# Side chains at the interface of a minibinder and a response regulator

The target was a response regulator from Rhizobiaceae.

Target sequence, possibly a single domain of the protein: MYSRTVLVVDDEPLIRMLLMEALEDEGFHVLEASNVLEAVVVFGTHDIDALVTDVDMPGPLNGFDLVDLVAKQGRRIAIVVTSGRHLGGDRVLPSSSKFLPKPYLISEVVEALAEVVPIETSLAS

Starting minibinder sequence: SKTRAEKFQEFKELLLQAKKEGNKTFTFVFDYPDDPNKVLKIYATVDKNGEIDFILRVVPASDQ

The predicted pose of the binder on its target:
Amino acid sequence: MYSRTVLVVDDEPLIRMLLMEALEDEGFHVLEASNVLEAVVVFGTHDIDALVTDVDMPGPLNGFDLVDLVAKQGRRIAIVVTSGRHLGGDRVLPSSSKFLPKPYLISEVVEALAEVVPIETSLAS
Amino acid sequence: SKTRAEKFQEFKELLLQAKKEGNKTFTFVFDYPDDPNKVLKIYATVDKNGEIDFILRVVPASDQ
Repeated sequence: MYSRTVLVVDDEPLIRMLLMEALEDEGFHVLEASNVLEAVVVFGTHDIDALVTDVDMPGPLNGFDLVDLVAKQGRRIAIVVTSGRHLGGDRVLPSSSKFLPKPYLISEVVEALAEVVPIETSLAS
Repeated sequence: SKTRAEKFQEFKELLLQAKKEGNKTFTFVFDYPDDPNKVLKIYATVDKNGEIDFILRVVPASDQ
């Protein structure tokens, strides 16, 4: 049985816990990080199928920077971006991503992931 | 003593210094969980505008 792995990145511990519980209930394997640099290390040391990240986090990088770095890695990864702020100007997210403004329901994150996470893997090798 | 927090602080400090300087490349290494024969090697590049790019490689620990 293939278990899909989601990395949840948010500096708020309660939000991470609520997302983890909901996603585990849906059958995902969930990893967590509290900032972008930690998330980069987790991404580099695990096979990740999806990313859920908040935008506003402390440190030199924000959630948009994380999305760009992940998208550049050449793997298809489903991305959900959550934010309490509207997208500024004409910011464009990668085509495999969805933006969920706060306030959002936990079920909206689950639904967004179900639409963008590959249900089956058809790799040549 | 090399705690997890100290490694992340060191990585953060190197990155912030690279942003100040611009046109800077460095590498940073983290232990790979569950396999002491592997490490995660991060190649960080900061261009003259302060834009950051990472290349992530899992390599043998003996390679470094």

All structures and binding effects described here were computed rather than measured, and they may be mistaken.

## Strand 3 and helix 1

The first design made the replacement F54Y in the starting sequence. Phe54, on the binder's strand 3, lay against target Leu37, Val40, Leu61 and Leu69. Predicted binding was weaker, and the variant could not be placed reliably on the target. Tyrosine adds a hydroxyl that is costly to bury without a hydrogen-bond partner, which these hydrocarbon side chains probably could not supply. The starting sequence remained the template, meaning the best design so far, on which the next was built and against which it was compared.

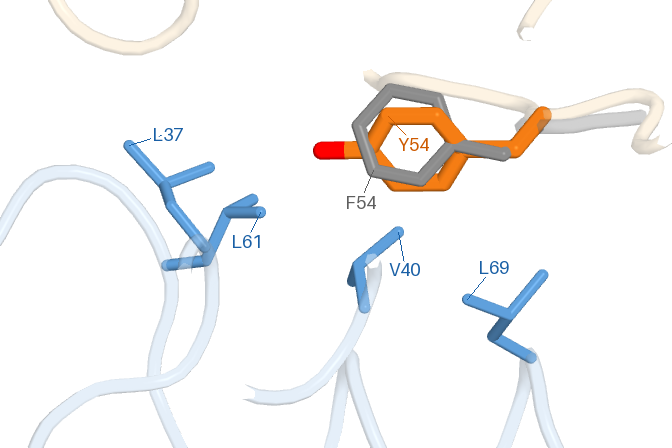
F54Y beside target Leu37, Val40, Leu61 and Leu69, with the old side chain in gray, the new one in orange and target residues in blue. Each close-up shows one of several predicted models, with close polar atoms joined by dashes; the discussion ignores those that don't recur across predictions.

F8Y made the same chemical change on helix 1, where binder Phe8 touched target Leu37, Glu38 and Val41. This replacement was predicted to be neutral and was not kept. Tyr8 held the same contacts, although binder Phe54 lost touch with target Leu37. With a glutamate nearby, this site may have been open or polar enough to accommodate a hydroxyl.

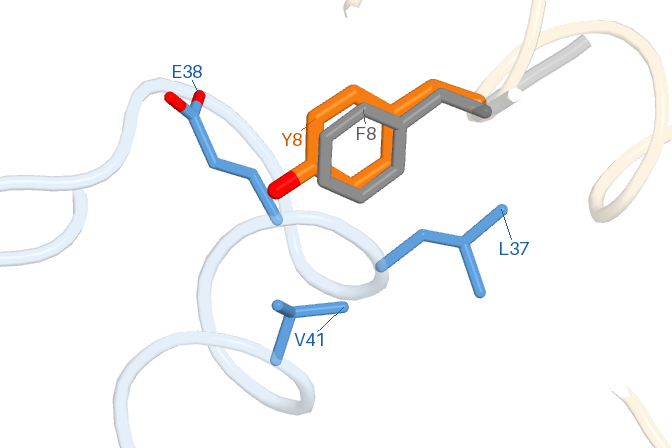
F8Y with target Leu37, Glu38 and Val41.

Back on strand 3, D53Y replaced an aspartate that only grazed target Lys72. Predicted affinity was about the same, so the template stood. Tyr53 likewise made little contact with the lysine. Elsewhere, binder Leu15 reached target Leu61 and binder Lys19 hydrogen-bonded to the backbone of target Pro60, while binder Glu51 approached the like-charged target Asp65. These changes may have been minor, or may have offset one another.

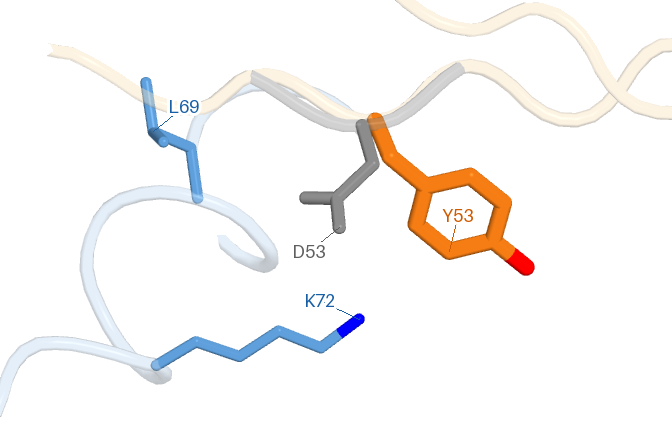
D53Y near target Leu69 and Lys72.

F54L put a smaller, aliphatic side chain in place of the ring that met target Leu37, Val40, Leu61 and Leu69. The design was expected to be a stronger binder and became the template. Leu54 rested only on target Val40, so the contacts alone did not explain the gain. Perhaps the rigid ring had crowded this patch, and leucine let the sheet settle while keeping the position hydrophobic.

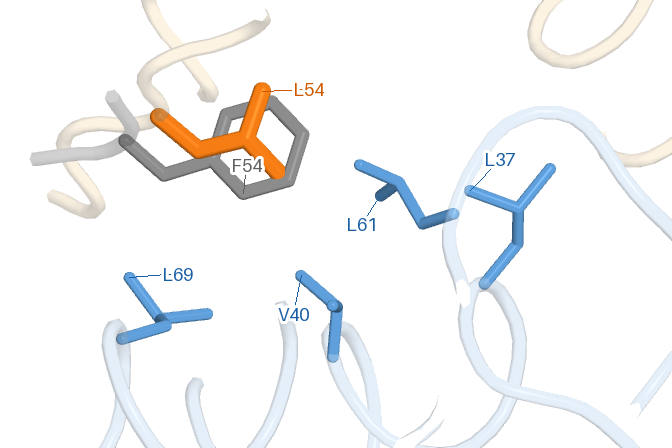
F54L among target Leu37, Val40, Leu61 and Leu69.

## The sheet and the loop after strand 1

Y32S+L54F+L56Y altered the loop and strand 3 together. Binder Tyr32 had leaned on target Thr45 and hydrogen-bonded to its backbone. Binder Leu54 had touched target Val40, and binder Leu56 target Val40, Phe43 and Leu69. Predicted binding was far weaker, with no dependable bound arrangement. Restoring Phe54 undid the earlier gain, serine was probably too short to stand in for tyrosine, and Tyr56 may have crowded the sheet, but their separate shares were unknown.

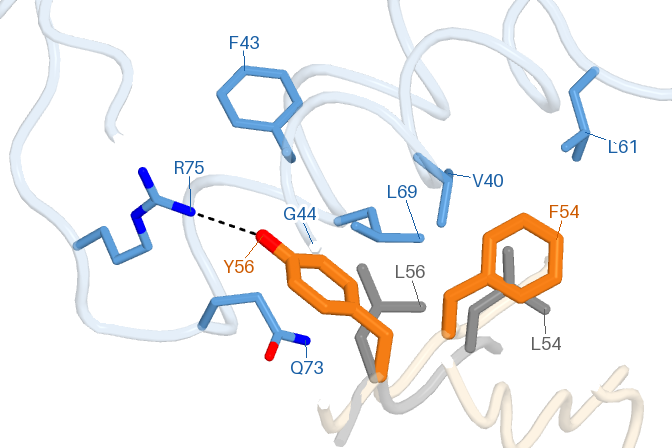
L56Y and L54F with target Val40, Phe43, Gly44, Leu61, Leu69, Gln73 and Arg75.

In F30W+Y32S+L54I, the binder residues replaced were Phe30 on strand 1, which touched target Val41, Tyr32 at target Thr45, and Leu54 at target Val40. The combination was predicted to be strongly deleterious, and no convincing complex emerged. Tryptophan's bulk or isoleucine's branch near the backbone could have spoiled the fit. Y32S was shared with the preceding design, which made it a suspect without establishing its role.

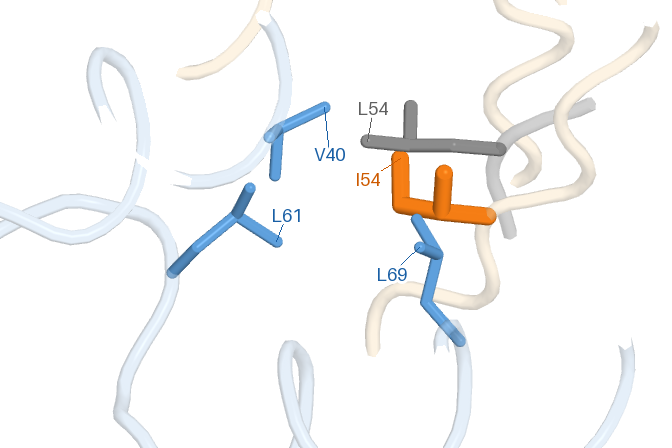
L54I beside target Val40, Leu61 and Leu69.

K19A+L40Q+I52V spanned the interface. On the binder's helix 1, Lys19 had touched target Pro60; on strand 2, Leu40 had covered target Val41, Gly44 and Thr45; and on strand 3, Ile52 had met target Pro60 and Leu61. Predicted affinity was much lower, the binder's position was uncertain, and the template again stayed. Glycine leaves an exposed patch on a helix that leucine can cover, and polar glutamine may have suited it poorly. Shortening both side chains at target Pro60 could also have contributed.

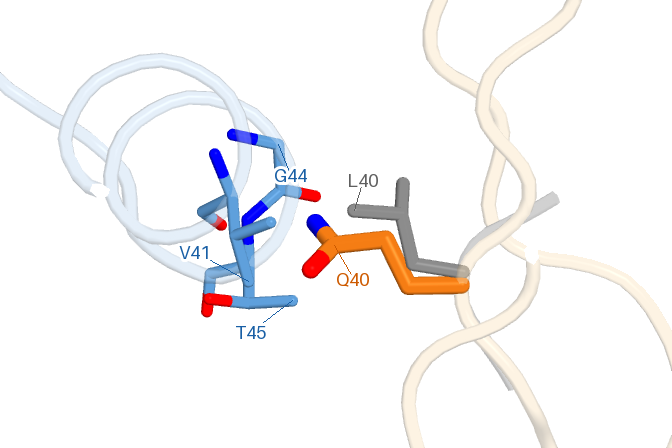
L40Q, with the variant laid onto the earlier design's pose, beside target Val41, Gly44 and Thr45.

## Helix 1, strand 1 and the adjoining loop

Next came F8I+F30I+D34K. Binder Phe8 had contacted target Leu37, Glu38 and Val41, binder Phe30 had shared Val41, and Asp34 in the binder's loop had no consistent partner. Predicted binding was stronger, and all three replacements entered the template. Ile8 and Ile30 kept the contacts of the rings, while Lys34 formed a salt bridge with target Asp47. Binder Leu54 also reached target Leu61, and binder Tyr32 lost its hydrogen bond. The new charge pair was a plausible source of the gain, as was an easier fit around target Val41, but neither was tested alone.

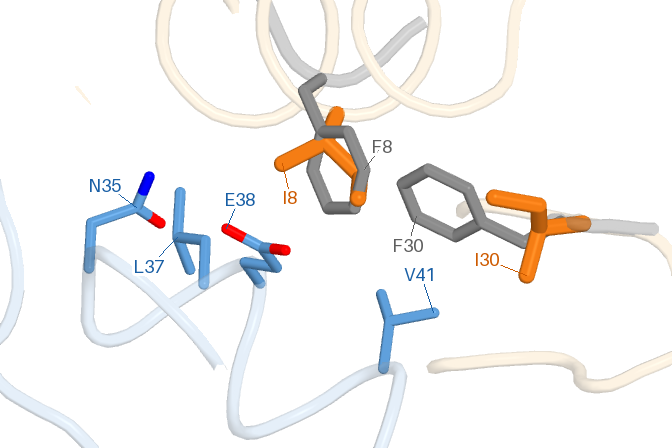
F8I and F30I with target Asn35, Leu37, Glu38 and Val41.

One helical turn beyond position 8, F11M replaced a ring that rested on target Leu37. It was predicted to be beneficial and was carried forward. Met11 touched the same leucine, so no new partner accounted for the difference. Methionine is hydrophobic but unbranched and flexible, and it may have followed the leucine's shape more easily than a flat ring could.

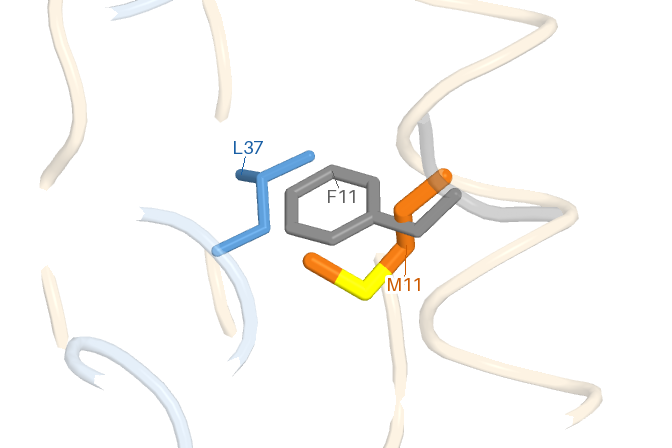
F11M next to target Leu37.

I8G removed the binder side chain that lay across target Leu37, Glu38 and Val41. This design was expected to be a weaker binder, and Ile8 stayed. Gly8 merely brushed those residues and target Asn35. Binder Arg4 gained contact with target Val42, and binder Lys12 with target Gly59 and Pro60, apparently without making up the loss. Glycine probably left a gap over the hydrophobic surface, and its flexible backbone may also have destabilized the helix.

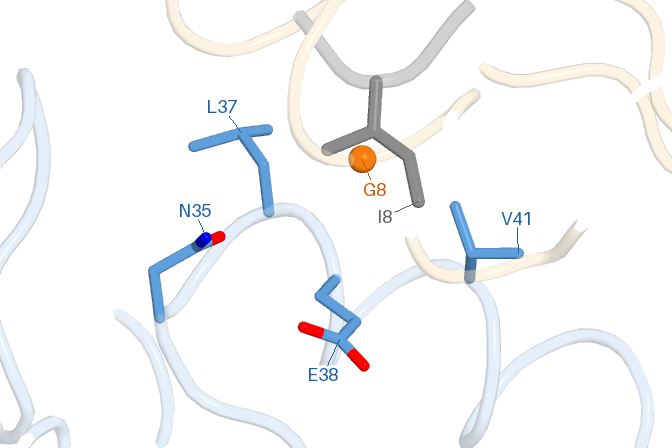
I8G with target Asn35, Leu37, Glu38 and Val41.

R4P+I30F+D31P changed helix 1 and strand 1. Binder Arg4 had touched target Val41 and hydrogen-bonded to target Thr45, binder Ile30 had also met Val41, and binder Asp31 had just skimmed Thr45. Predicted affinity was essentially unchanged, as was the template. Pro4 had no lasting contact, whereas Phe30 and Pro31 behaved like their predecessors. Unless opposing effects cancelled, the arginine's contacts were dispensable and position 30 accepted either hydrophobic residue. Proline is often tolerated near the start of a helix or the end of a strand, which may have applied here.

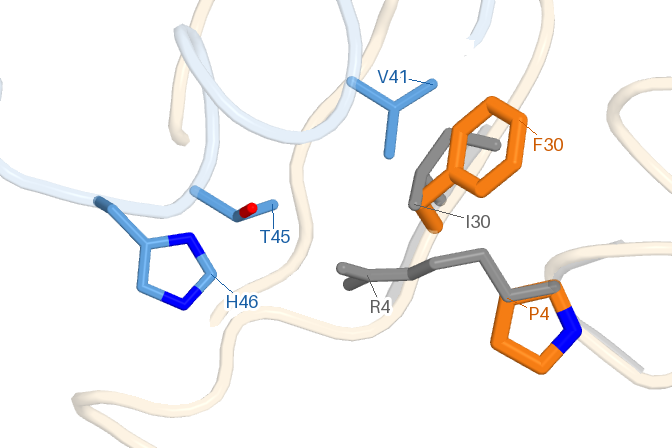
R4P and I30F near target Val41, Thr45 and His46.

## Around target Val40 and Val41

L56F enlarged the strand 3 leucine that sat against target Val40, Phe43 and Leu69. The replacement was expected to hurt and was dropped. Phe56 kept target Phe43 and Leu69 but left Val40, reaching Gly44 and Gln73 instead. Binder Leu54 also lost target Val40, which binder Ile42 picked up. The ring may have been too large for the leucine's place and been pushed toward more polar surroundings.

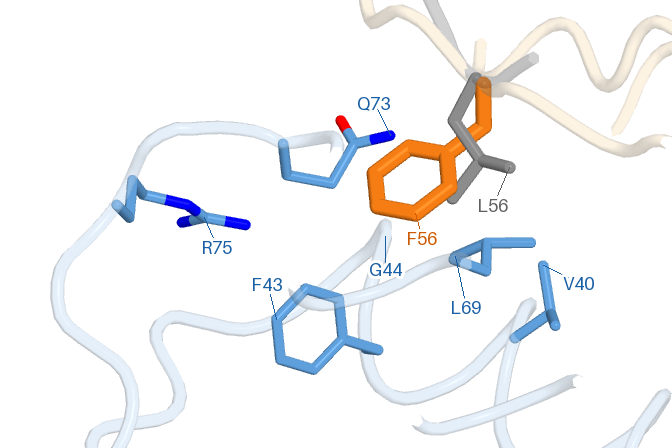
L56F among target Val40, Phe43, Gly44, Leu69, Gln73 and Arg75.

On the same strand, L54G took away the side chain touching target Val40 and Leu61. Predicted binding was far weaker, and the design had no well-defined position on the target. A cavity in the middle of the hydrophobic interface was a likely cause, compounded by glycine's poor tendency to form strands. The benefit of going from phenylalanine to leucine thus did not mean that smaller was always better.

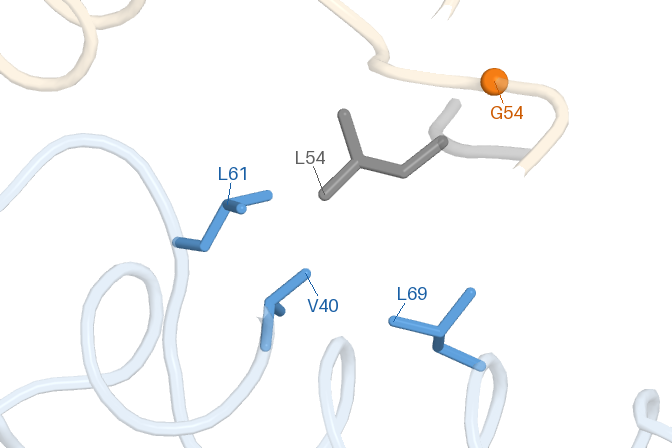
L54G, with the variant laid onto the earlier design's pose, beside target Val40, Leu61 and Leu69.

L56I exchanged the leucine at target Val40, Phe43 and Leu69 for its isomer. The change was predicted to be neutral, and the template kept Leu56. Ile56 retained target Phe43 and Leu69. Target Val40 lost binder positions 54 and 56 but gained Ile42, and binder Met11 parted from target Leu37. Because the same exchange at Val40 had accompanied L56F, the ring's size or shape seemed the better explanation for that design's decline.

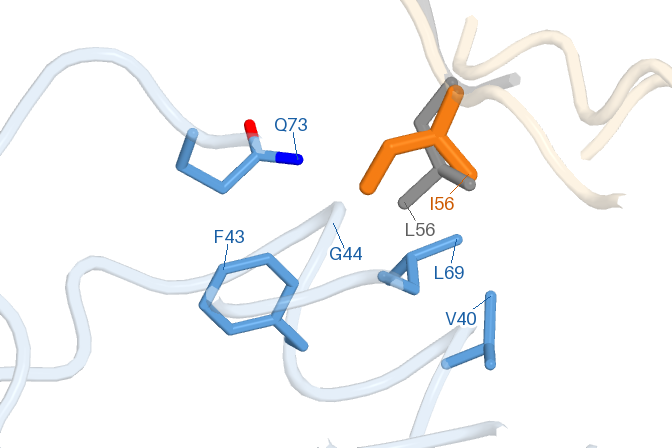
L56I with target Val40, Phe43, Gly44, Leu69 and Gln73.

I8W+Y32I+I55M involved binder Ile8, which contacted target Leu37, Glu38 and Val41, binder Tyr32, which lay on target Thr45, and binder Ile55, which had no regular target contact. Predicted affinity was much lower, and there was no trustworthy complex to inspect. Position 8 had accommodated phenylalanine and tyrosine, but tryptophan's double ring may have exceeded the space. Losing Tyr32 again coincided with a large drop, although the accompanying replacements left the cause open.

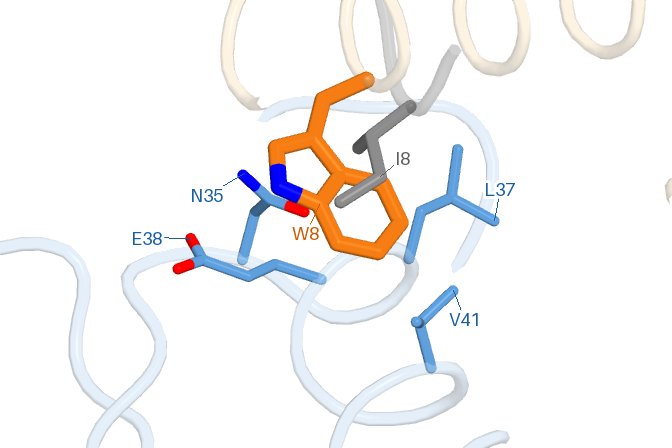
I8W beside target Asn35, Leu37, Glu38 and Val41.

On strand 2, L40F replaced the binder leucine that now covered target Gly44 and Thr45. The design was expected to bind about as well as the template and was not adopted. Phe40 kept both contacts and added target Val40, which binder Ile42 also reached. Meanwhile, binder Leu54 lost that valine and binder Met11 lost target Leu37. The site apparently had room for a ring, but packing was redistributed with no net benefit.

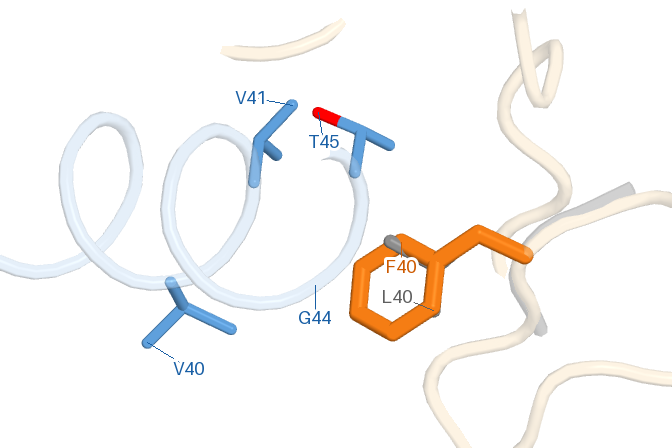
Binder replacement L40F with target Val40, Val41, Gly44 and Thr45.

L54V shortened the binder side chain that met target Val40 and Leu61. It was predicted to be deleterious, so Leu54 remained. Val54 lost both partners and touched target Leu69 instead. Valine favors strands, so insufficient reach was a likelier explanation than backbone preference. Together with the phenylalanine, tyrosine and glycine variants, this suggested a narrow range of suitable sizes and shapes.

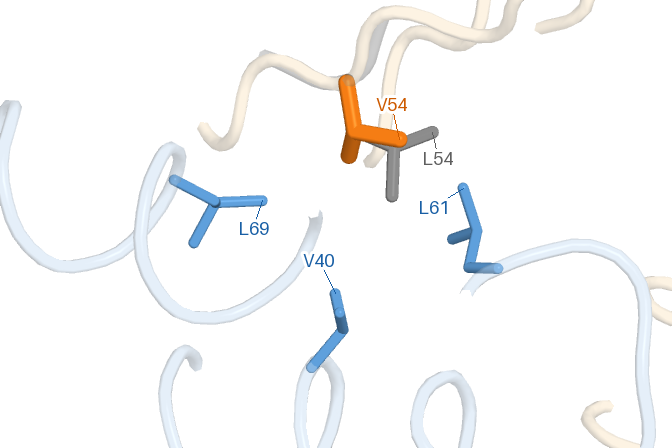
L54V near target Val40, Leu61 and Leu69.

## The interface as a whole

The best design overall carried F8I+F11M+F30I+D34K+F54L, and its predicted binding was far stronger than that of the starting sequence.

Final sequence: SKTRAEKIQEMKELLLQAKKEGNKTFTFVIDYPKDPNKVLKIYATVDKNGEIDLILRVVPASDQ

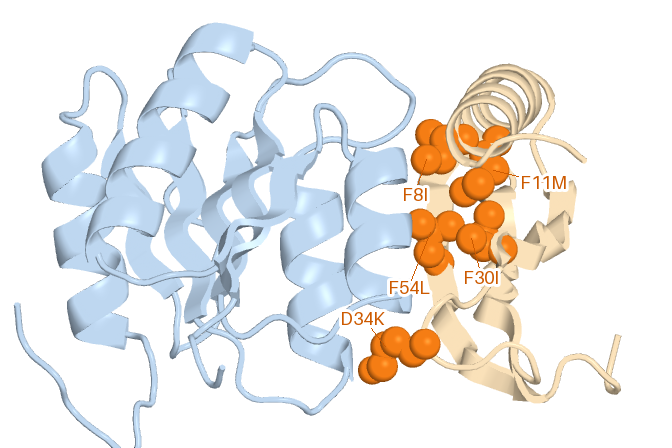
The whole final complex, with the target in pale blue, the binder in pale orange and the side chains that differ from the start as orange spheres.

The predictions favored medium-sized hydrophobic side chains over the target surface formed by Leu37, Val40, Val41, Phe43, Leu61 and Leu69. On the binder's strand 3, leucine was the best residue tried at position 54, and position 56 took leucine or isoleucine. On helix 1, methionine was preferred to phenylalanine at position 11, and position 8 needed a side chain, such as isoleucine, to cover target Leu37 and Val41. Binder position 40 accepted leucine or phenylalanine, and position 30 appeared to accept isoleucine or phenylalanine.

At the edges, the evidence came from combined replacements and was less certain. It favored a lysine at binder position 34 opposite target Asp47, keeping binder Tyr32 against target Thr45, and keeping binder Lys19 and Ile52 by target Pro60.

The predictions argued against glycine at binder positions 8 and 54, valine or the tested aromatic rings at 54, and phenylalanine at 56. Tryptophan at 8 or 30, glutamine at 40 and tyrosine at 56 appeared only in combinations with much lower predicted affinity, and so warranted caution.